Side-chain swaps in a minibinder against Gll3862

The target was Gll3862, a protein from the cyanobacterium Gloeobacter violaceus. Its site was a surface of strands and loops, rich in aromatic side chains, and the binder was an 87-residue helical miniprotein. All structures and outcomes here were computed, and none was measured in an experiment.

Target sequence: MQRALWMLLPLALGWGLSGTAAGALTLRVAIGSPSRTKSITVTHPAKLVTRIGKIHELAPGRWFTLDTTHAGTVELSKDAYILVGERWYPGVVEFHPVGDKLLAINLVELETYL

Starting binder: DDSFESEPISESKLIRFYKNAREAGEKAIRARKSGGKSSSEYKEYLREFEGYKLLIKAVMKDSGDDKEVQKKAKEFLKELDALEKKL

This is the structural model for those sequences.
């Protein structure tokens, strides 16, 4: 459940570069290991925004194969998930080139509870 | 070249998604019994179940012209709805 991620993160510092007094921390969690391609699908409409700003539409229920030319970021709407390989992720997934391979990273935000 | 292509989800993948969803749901039930609904194991399997169920719904919407996919997706969703009541 996406709410569980929020419950797991509230006490961290580091403030994900935000700098608030209570702070918000963004954790960058690697998804598996680098591979030449990544296969993904989404539960709801989403966009892959590449590092050069190109936008690829991700239609739900379809299978997409990414290589290093698709390095970029997918930001999911509330209650949406992305399947990367064999696991489901909420929030934000970044695809970074590492040589001729892609590394997928899930961004997990911590928020101090007030 | 910025060619970016998608593939429709095949019937065989749809069946695999259903099996994965059932397996995740059954694992979630076991995790609830051993560690409760607050356990990270339960929450992880529940997310997996929900993801595959939502994906099957999306495949059904994307495959409106394929009667066999539509029939299977509807049957799978009925079974998963029943399983969800036990979660």
């Amino acid at each position: 459940m996406q709410r569980a991620l929020w419950m797991l993160l509230p006490l961290a510092l580091g403030w994900g570069l935000s700098g608030t007094a209570a702070g918000a921390l963004t954790l960058r969690v690697a998804i598996g290991s680098p591979s030449r391609t990544k296969s993904i699908t989404v539960t709801h409409p989403a966009k892959l925004v590449t590092r050069i700003g190109k936008i690829h539409e991700l239609a739900p229920g379809r299978w997409f194969t990414l290589d290093t030319t698709h390095a970029g970021t997918v930001e999911l709407s509330k209650d949406a998930y992305i399947l990367v390989g064999e696991r489901w992720y909420p929030g934000v997934v970044e695809f970074h080139p590492v040589g001729d391979k892609l590394l997928a990273i899930n961004l997990v935000e911590l928020e101090t509870y007030l | 070249d910025d060619s970016f292509e998608s593939e429709p989800i095949s019937e065989s993948k749809l069946i695999r998604f259903y099996k994965n969803a059932r397996e995740a749901g059954e694992k979630a039930i076991r995790a609830r019994k051993s560690g409760g609904k607050s356990s990270s194991e339960y929450k992880e399997y529940l997310r997996e179940f929900e993801g595959y169920k939502l994906l099957i719904k999306a495949v059904m919407k994307d495959s409106g012209d394929d009667k066999e996919v539509q029939k299977k997706a509807k049957e799978f969703l009925k079974e998963l709805d029943a399983l969800e009541k036990k979660l």

At the start, the binder's N-terminal loop lay along target Arg62, Trp63 and Phe64, and its second helix covered target Thr41, Tyr81 and Trp88. Each trial made two swaps in the baseline, meaning the best binder up to that point.

Trial 1 put leucine in place of Ile9, which touched target Gly61, Arg62 and Trp63, and isoleucine in place of Val59, which touched Gly61. The modelled interaction got much weaker. Leu9 kept its neighbors and added a backbone hydrogen bond to Gly61, but Ile59 lost contact, and binder Asp62 lost its salt bridge to target Arg62. Even these conservative changes may have disturbed the seating of the helix.

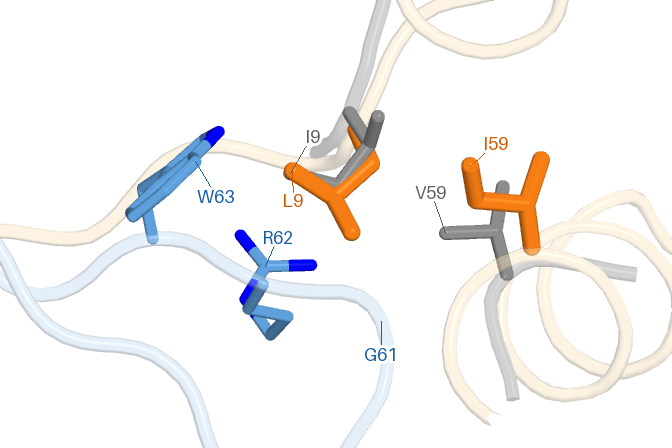
Leucine at 9 and isoleucine at 59 by target Gly61, Arg62 and Trp63, with old side chains gray, new ones orange and target residues blue. Only one of the repeated predictions is pictured each time, with dashes for its possible hydrogen bonds; some don't hold up in repeat predictions, and the text doesn't count them.

Trial 2 used tyrosine in place of Asp2, which had no stable contact, and proline in place of Glu50, which hydrogen-bonded to target Tyr81. The predicted effect was negative. Neither new residue engaged the target, and binder Leu54 also left Tyr81. Proline could not make the old bond and probably strained the helix.

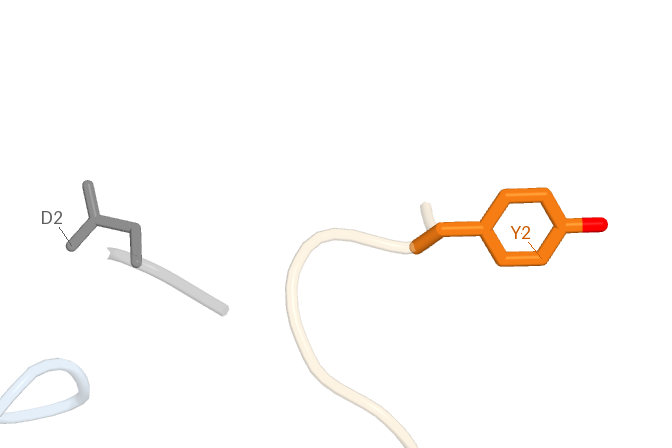
Tyrosine at 2, with the old binder overlaid on the new pose and no target residue near enough to draw.

In trial 3, methionine went in place of Ser6, which touched target Phe64 and hydrogen-bonded to Arg62, and glutamine in place of Val59, next to target Gly61. This came out far behind in the prediction. Met6 kept the packing without the bond, Gln59 only grazed Gly61, and binder Pro8 and Ile9 lost contacts, suggesting a displaced loop.

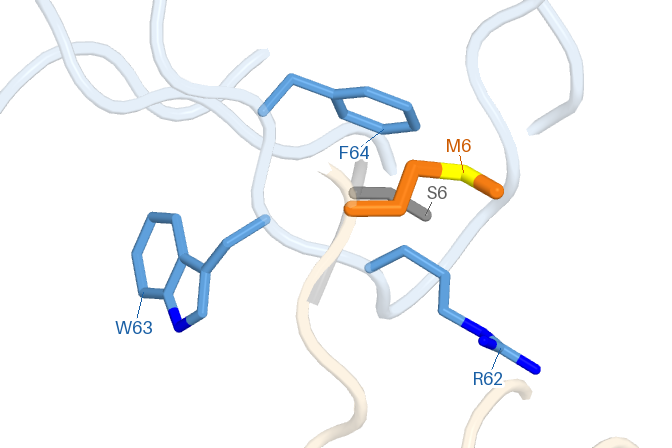
Methionine at 6 beside target Arg62, Trp63 and Phe64.

Trial 4 put arginine in place of Leu55, which lay against target Thr41 and Trp88, and valine in place of Ala58, against target Pro60. The pair was computed to be strongly unfavorable. The binder could not be placed reliably, so there were no contacts to interpret. Burying a charge or crowding Pro60 could have been responsible.

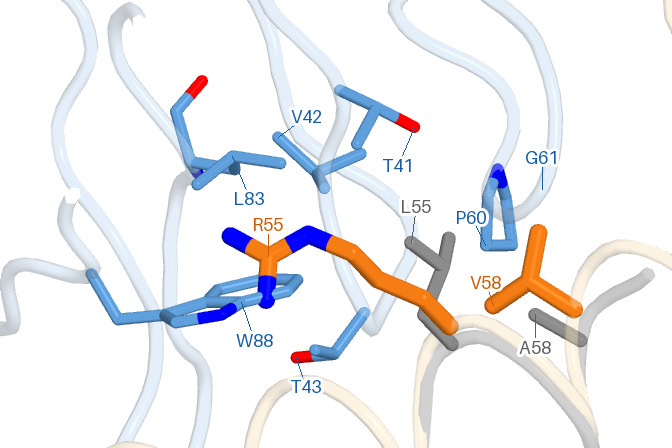
Arginine at 55 and valine at 58, overlaid on the earlier pose near target Thr41, Pro60 and Trp88.

Trial 5 had lysine in place of Glu7, whose backbone paired with target Trp63, and phenylalanine in place of Leu55, on target Thr41 and Trp88. The modelled interaction got stronger, and this became the baseline. Lys7 kept the backbone bond, while Phe55 held both neighbors and also reached target Gly61. Elsewhere, binder Lys13, Phe17 and Glu48 picked up target Trp63, Leu83 and Arg87, respectively, although the loop lost some contact with Arg62. The larger ring plausibly filled the space better, but the two swaps were not separated.

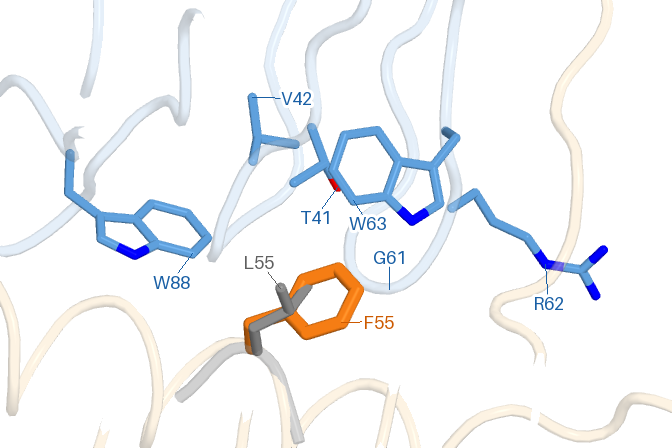
Phenylalanine at 55 among target Thr41, Gly61, Trp63 and Trp88.

Trial 6 put glutamate in place of Arg47, which touched target Tyr81 and bonded to the Trp88 backbone, and phenylalanine in place of Tyr52, on Trp88. It came out behind in the prediction. Phe52 stayed on Trp88, but Glu47 turned to a salt bridge with target Arg3, and binder Glu50 lost its bond to Tyr81. The new bridge apparently did not repay those losses.

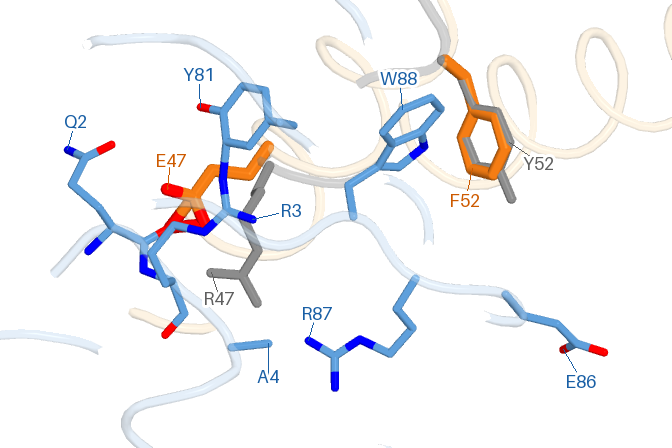
Glutamate at 47 and phenylalanine at 52 with target Arg3, Tyr81 and Trp88.

For trial 7, tyrosine went in place of Phe4, nestled among target Leu48, His56, Leu58, Phe64, Leu66 and His70, and arginine in place of Gln70, which had no lasting contact. The predicted effect was negative. Arg70 stayed off the target, and Tyr4 lost all three leucines, probably because its hydroxyl suited that greasy pocket poorly.

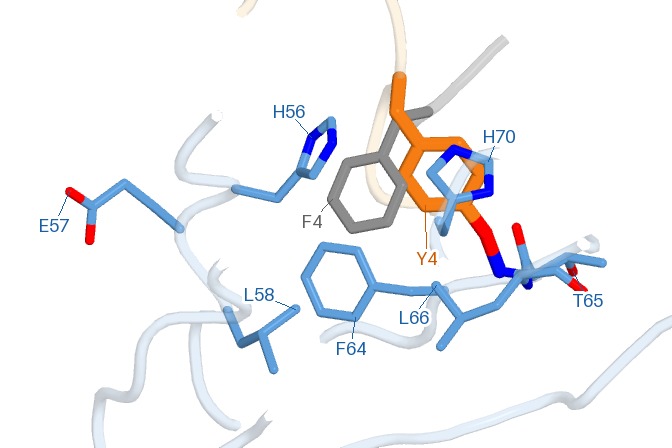
Tyrosine at 4 near target His56, Leu58, Phe64, Leu66 and His70.

Trial 8 used glutamate in place of the unengaged Asp2 and valine in place of Ser6, which rested on target Arg62 and Phe64. The combination was computed to be unfavorable. Glu2 brushed target Lys54 and His56, and Val6 kept both neighbors, so the contacts did not explain the decline.

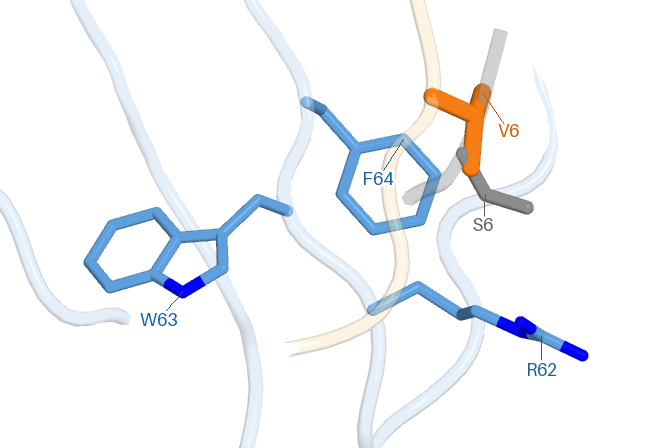
Valine at 6 with target Arg62, Trp63 and Phe64.

Trial 9 put tyrosine in place of Lys7, backbone-paired with target Trp63, and glycine in place of Glu50, the partner of target Tyr81. The modelled interaction got weaker. Tyr7 kept the pairing and added packing against Trp63, but Gly50 made no contact. Losing the Tyr81 bond and loosening the helix may have outweighed that gain.

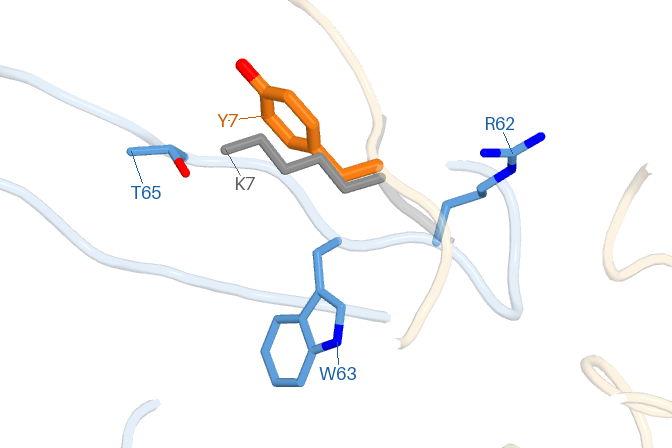
Tyrosine at 7 beside target Arg62, Trp63 and Thr65.

Trial 10 had glycine in place of Phe4, in the target's leucine-lined pocket, and leucine in place of Ala58, on target Pro60. The predicted effect was strongly negative. Leu58 additionally reached target Thr43 and Gly61, but Gly4 touched nothing, and binder Leu54 left target His44 and Tyr81. The emptied pocket was the likeliest cost, though bulk at 58 may have contributed.

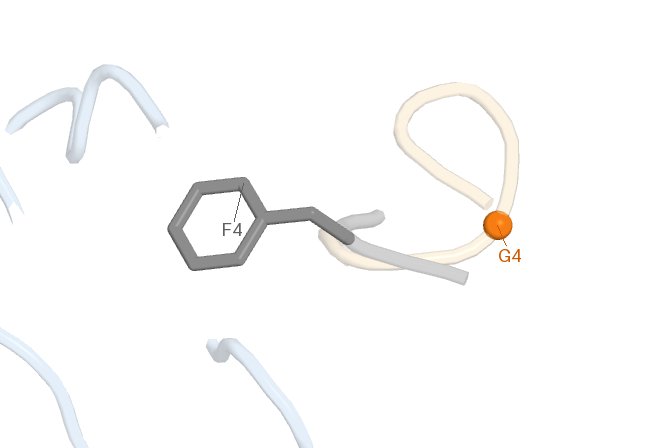
Glycine at 4, with the old binder superimposed on the new pose and no target residue within drawing range.

Trial 11 put arginine in place of Lys13, on target Trp63, and glutamate in place of Asp62, salt-bridged to target Arg62. The prediction was essentially unchanged, and the baseline stayed. Arg13 still touched Trp63. Glu62 met Arg62 without a bridge, but binder Asp65 formed one, perhaps compensating.

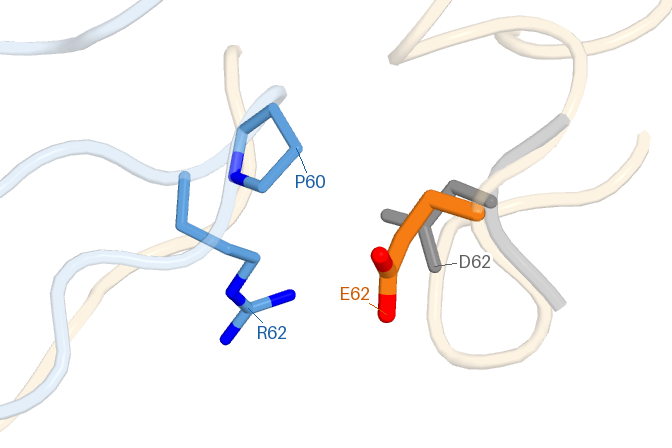
Glutamate at binder position 62 near target Pro60 and Arg62.

In trial 12, alanine went in place of Arg47, which held target Tyr81 and the Trp88 backbone, and lysine in place of Gly51, which skimmed target Thr43, Tyr81 and Trp88. The modelled interaction got much weaker. Lys51 pressed against all three, Ala47 lost contact, and binder Glu48 and Glu50 lost their hydrogen bonds. A long side chain in that tight space may have pried the polar contacts apart, on top of the missing arginine.

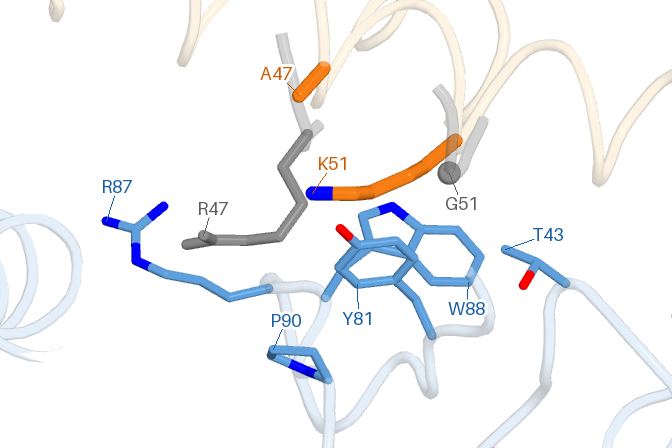
Lysine at 51 and alanine at 47 with target Thr43, Tyr81, Arg87 and Trp88.

Trial 13 used glutamate in place of Phe17, on target Trp63 and Leu83, and leucine in place of Phe55, on target Thr41, Gly61 and Trp88. It came out far behind in the prediction. Glu17 scarcely reached Trp63, and Leu55 gave up Gly61. Reduced packing and a charge beside nonpolar residues were both plausible causes.

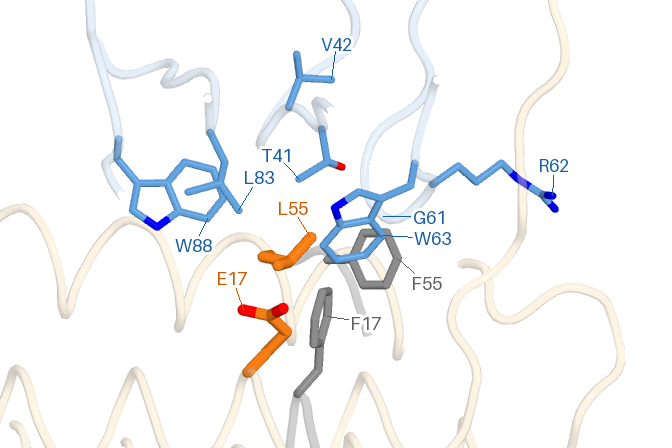
Leucine at 55 and glutamate at 17 near target Thr41, Trp63, Leu83 and Trp88.

Trial 14 put glycine in place of Ser6, against target Arg62 and Phe64, and asparagine in place of Phe17, against target Trp63 and Leu83. The predicted effect was about neutral, and neither swap was kept. Gly6 made a backbone hydrogen bond to Arg62, and Asn17 only grazed Trp63, which binder Ile9 now contacted. Either the ring at 17 mattered little or the loop made up for it.

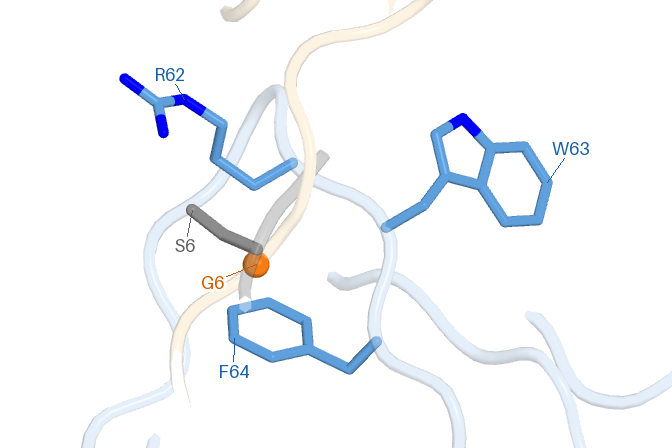
Glycine at 6 by target Arg62, Trp63 and Phe64.

Trial 15 had aspartate in place of Glu48, which touched target Arg87 and bonded to the Trp88 backbone, and phenylalanine in place of Val59, which just reached target Gly61. It came out roughly level in the prediction, leaving the baseline alone. Asp48 added a salt bridge to Arg87 and packing against Trp88, while Phe59 remained peripheral. Binder Leu54 lost target His44, so gains and losses may have cancelled.

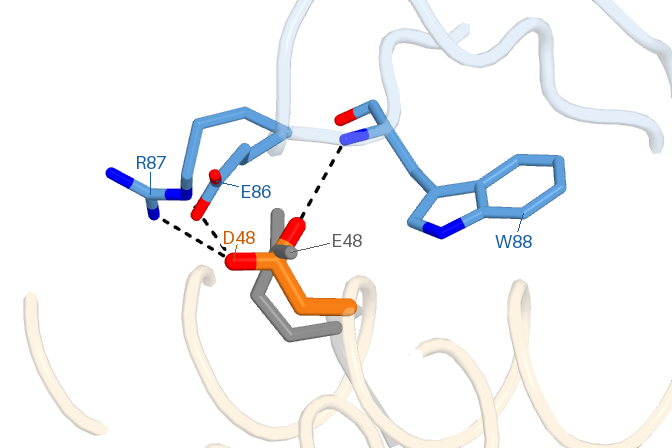
Aspartate at 48 with target Glu86, Arg87 and Trp88.

Trial 16 put asparagine in place of Glu48, at target Arg87 and Trp88, and lysine in place of Tyr52, also on Trp88. These swaps were computed to be very unfavorable. Both new residues touched Trp88, but Asn48 lacked the backbone bond and the Arg87 contact, and binder Glu50 and Leu54 left target Tyr81. Removing an acid and adding a base near Arg87 probably made a poor charge match.

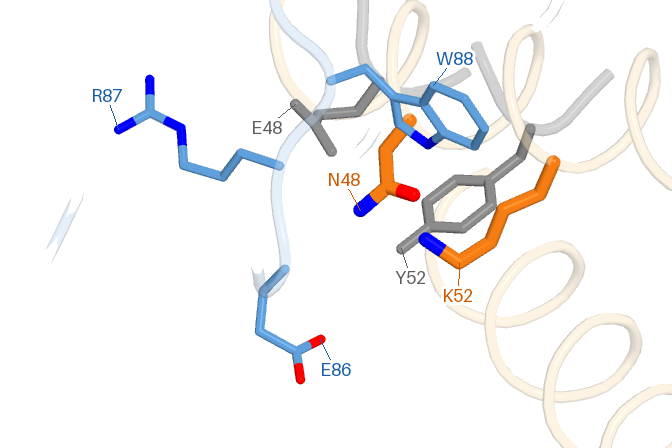
Asparagine at 48 and lysine at 52 by target Glu86, Arg87 and Trp88.

Trial 17 used methionine in place of both Lys13, on target Trp63, and Phe55, on target Thr41, Gly61 and Trp88. The modelled interaction hardly changed, so the baseline stood. Met13 kept Trp63, and Met55 traded Gly61 for target Val42 and Thr43. A long, flexible nonpolar chain seemed able to stand in for the ring.

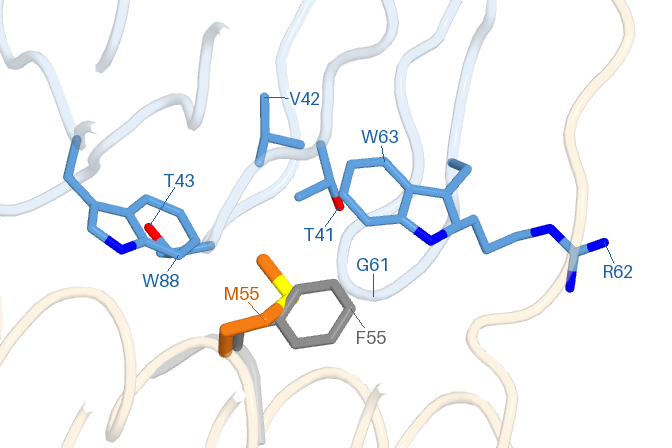
Methionine at 55 among target Thr41, Val42, Thr43 and Trp88.

Trial 18 put leucine in place of Pro8, which brushed target Arg62, and aspartate in place of Glu48, at target Arg87 and Trp88. The predicted effect was positive, and both swaps entered the baseline. Leu8 lay against Arg62 and made a backbone hydrogen bond to target Trp63, while Asp48 again bridged to Arg87. Binder Lys7, Arg47 and Tyr52 gained packing, though Phe17 and Leu54 lost some. Replacing proline frees a backbone NH, which may have helped the loop settle. Since Asp48 had brought no net gain alongside Phe59, its companion swap seemed to matter.

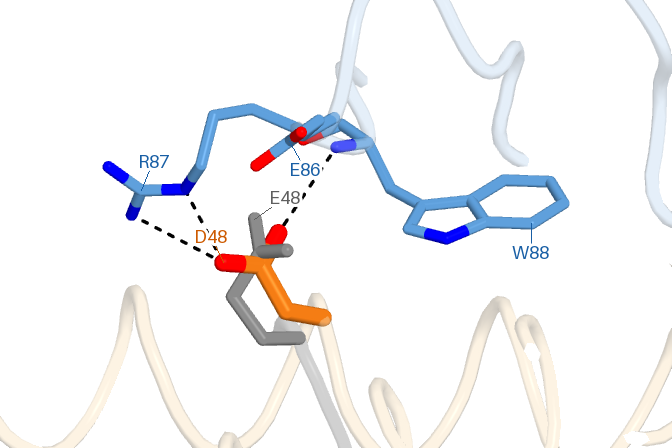
Aspartate at 48 beside target Glu86, Arg87 and Trp88.

Trial 19 had glutamine in place of Ile9, lightly touching target Trp63, and aspartate in place of Glu41, which had no stable contact. It came out far behind in the prediction. Neither new residue engaged the target. Binder Lys7 lost its pairing with Trp63, while binder Phe4 paired with target Thr65 and binder Glu5 bridged to target Arg62. The loop had apparently shifted, suggesting that isoleucine's shape helped position it.

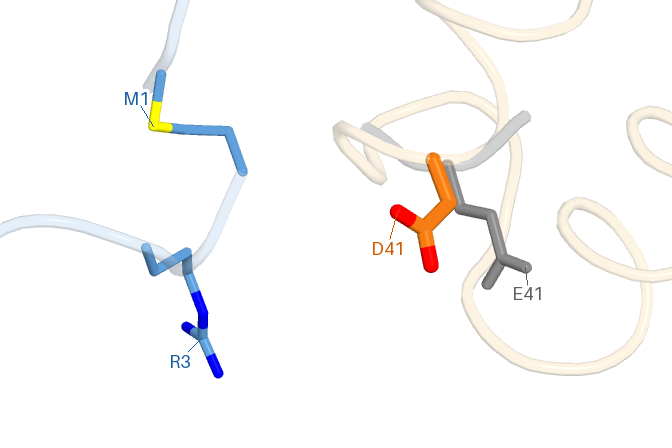
Aspartate at binder position 41 near target Met1 and Arg3.

The best design overall came from trial 18 and carried Lys7, Leu8, Asp48 and Phe55. It came out far ahead of the start in the prediction, with a confidently modelled interface.

Final binder: DDSFESKLISESKLIRFYKNAREAGEKAIRARKSGGKSSSEYKEYLRDFEGYKLFIKAVMKDSGDDKEVQKKAKEFLKELDALEKKL

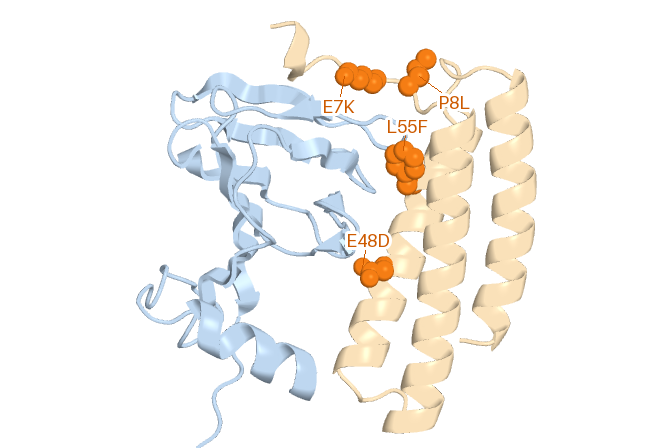
The final complex, with the target pale blue, the binder pale orange and the side chains that differ from the start as orange spheres.

Because swaps came in pairs, preferences at single positions remained inferences. In the binder's loop, the predictions favored phenylalanine at 4 for the target's leucine-lined pocket, a small residue at 6, backbone bonds from 7 and 8 to target Trp63, and isoleucine at 9. On the second helix, they favored a large nonpolar residue at 55, phenylalanine or perhaps methionine, against target Thr41 and Trp88. Beside it they favored a polar network: binder Arg47 and Asp48 bonded to the target's Trp88 backbone, Asp48 bridged to target Arg87, Glu50 bonded to target Tyr81, and Tyr52 lay on Trp88 while bonding to the target's Glu86 backbone.

The predictions went against designs that emptied the pocket at binder position 4 or added a hydroxyl there, enlarged 6, 51 or 58, replaced Ile9, put a positive charge at 52 or 55, or removed the hydrogen-bonding side chains at 47 and 50.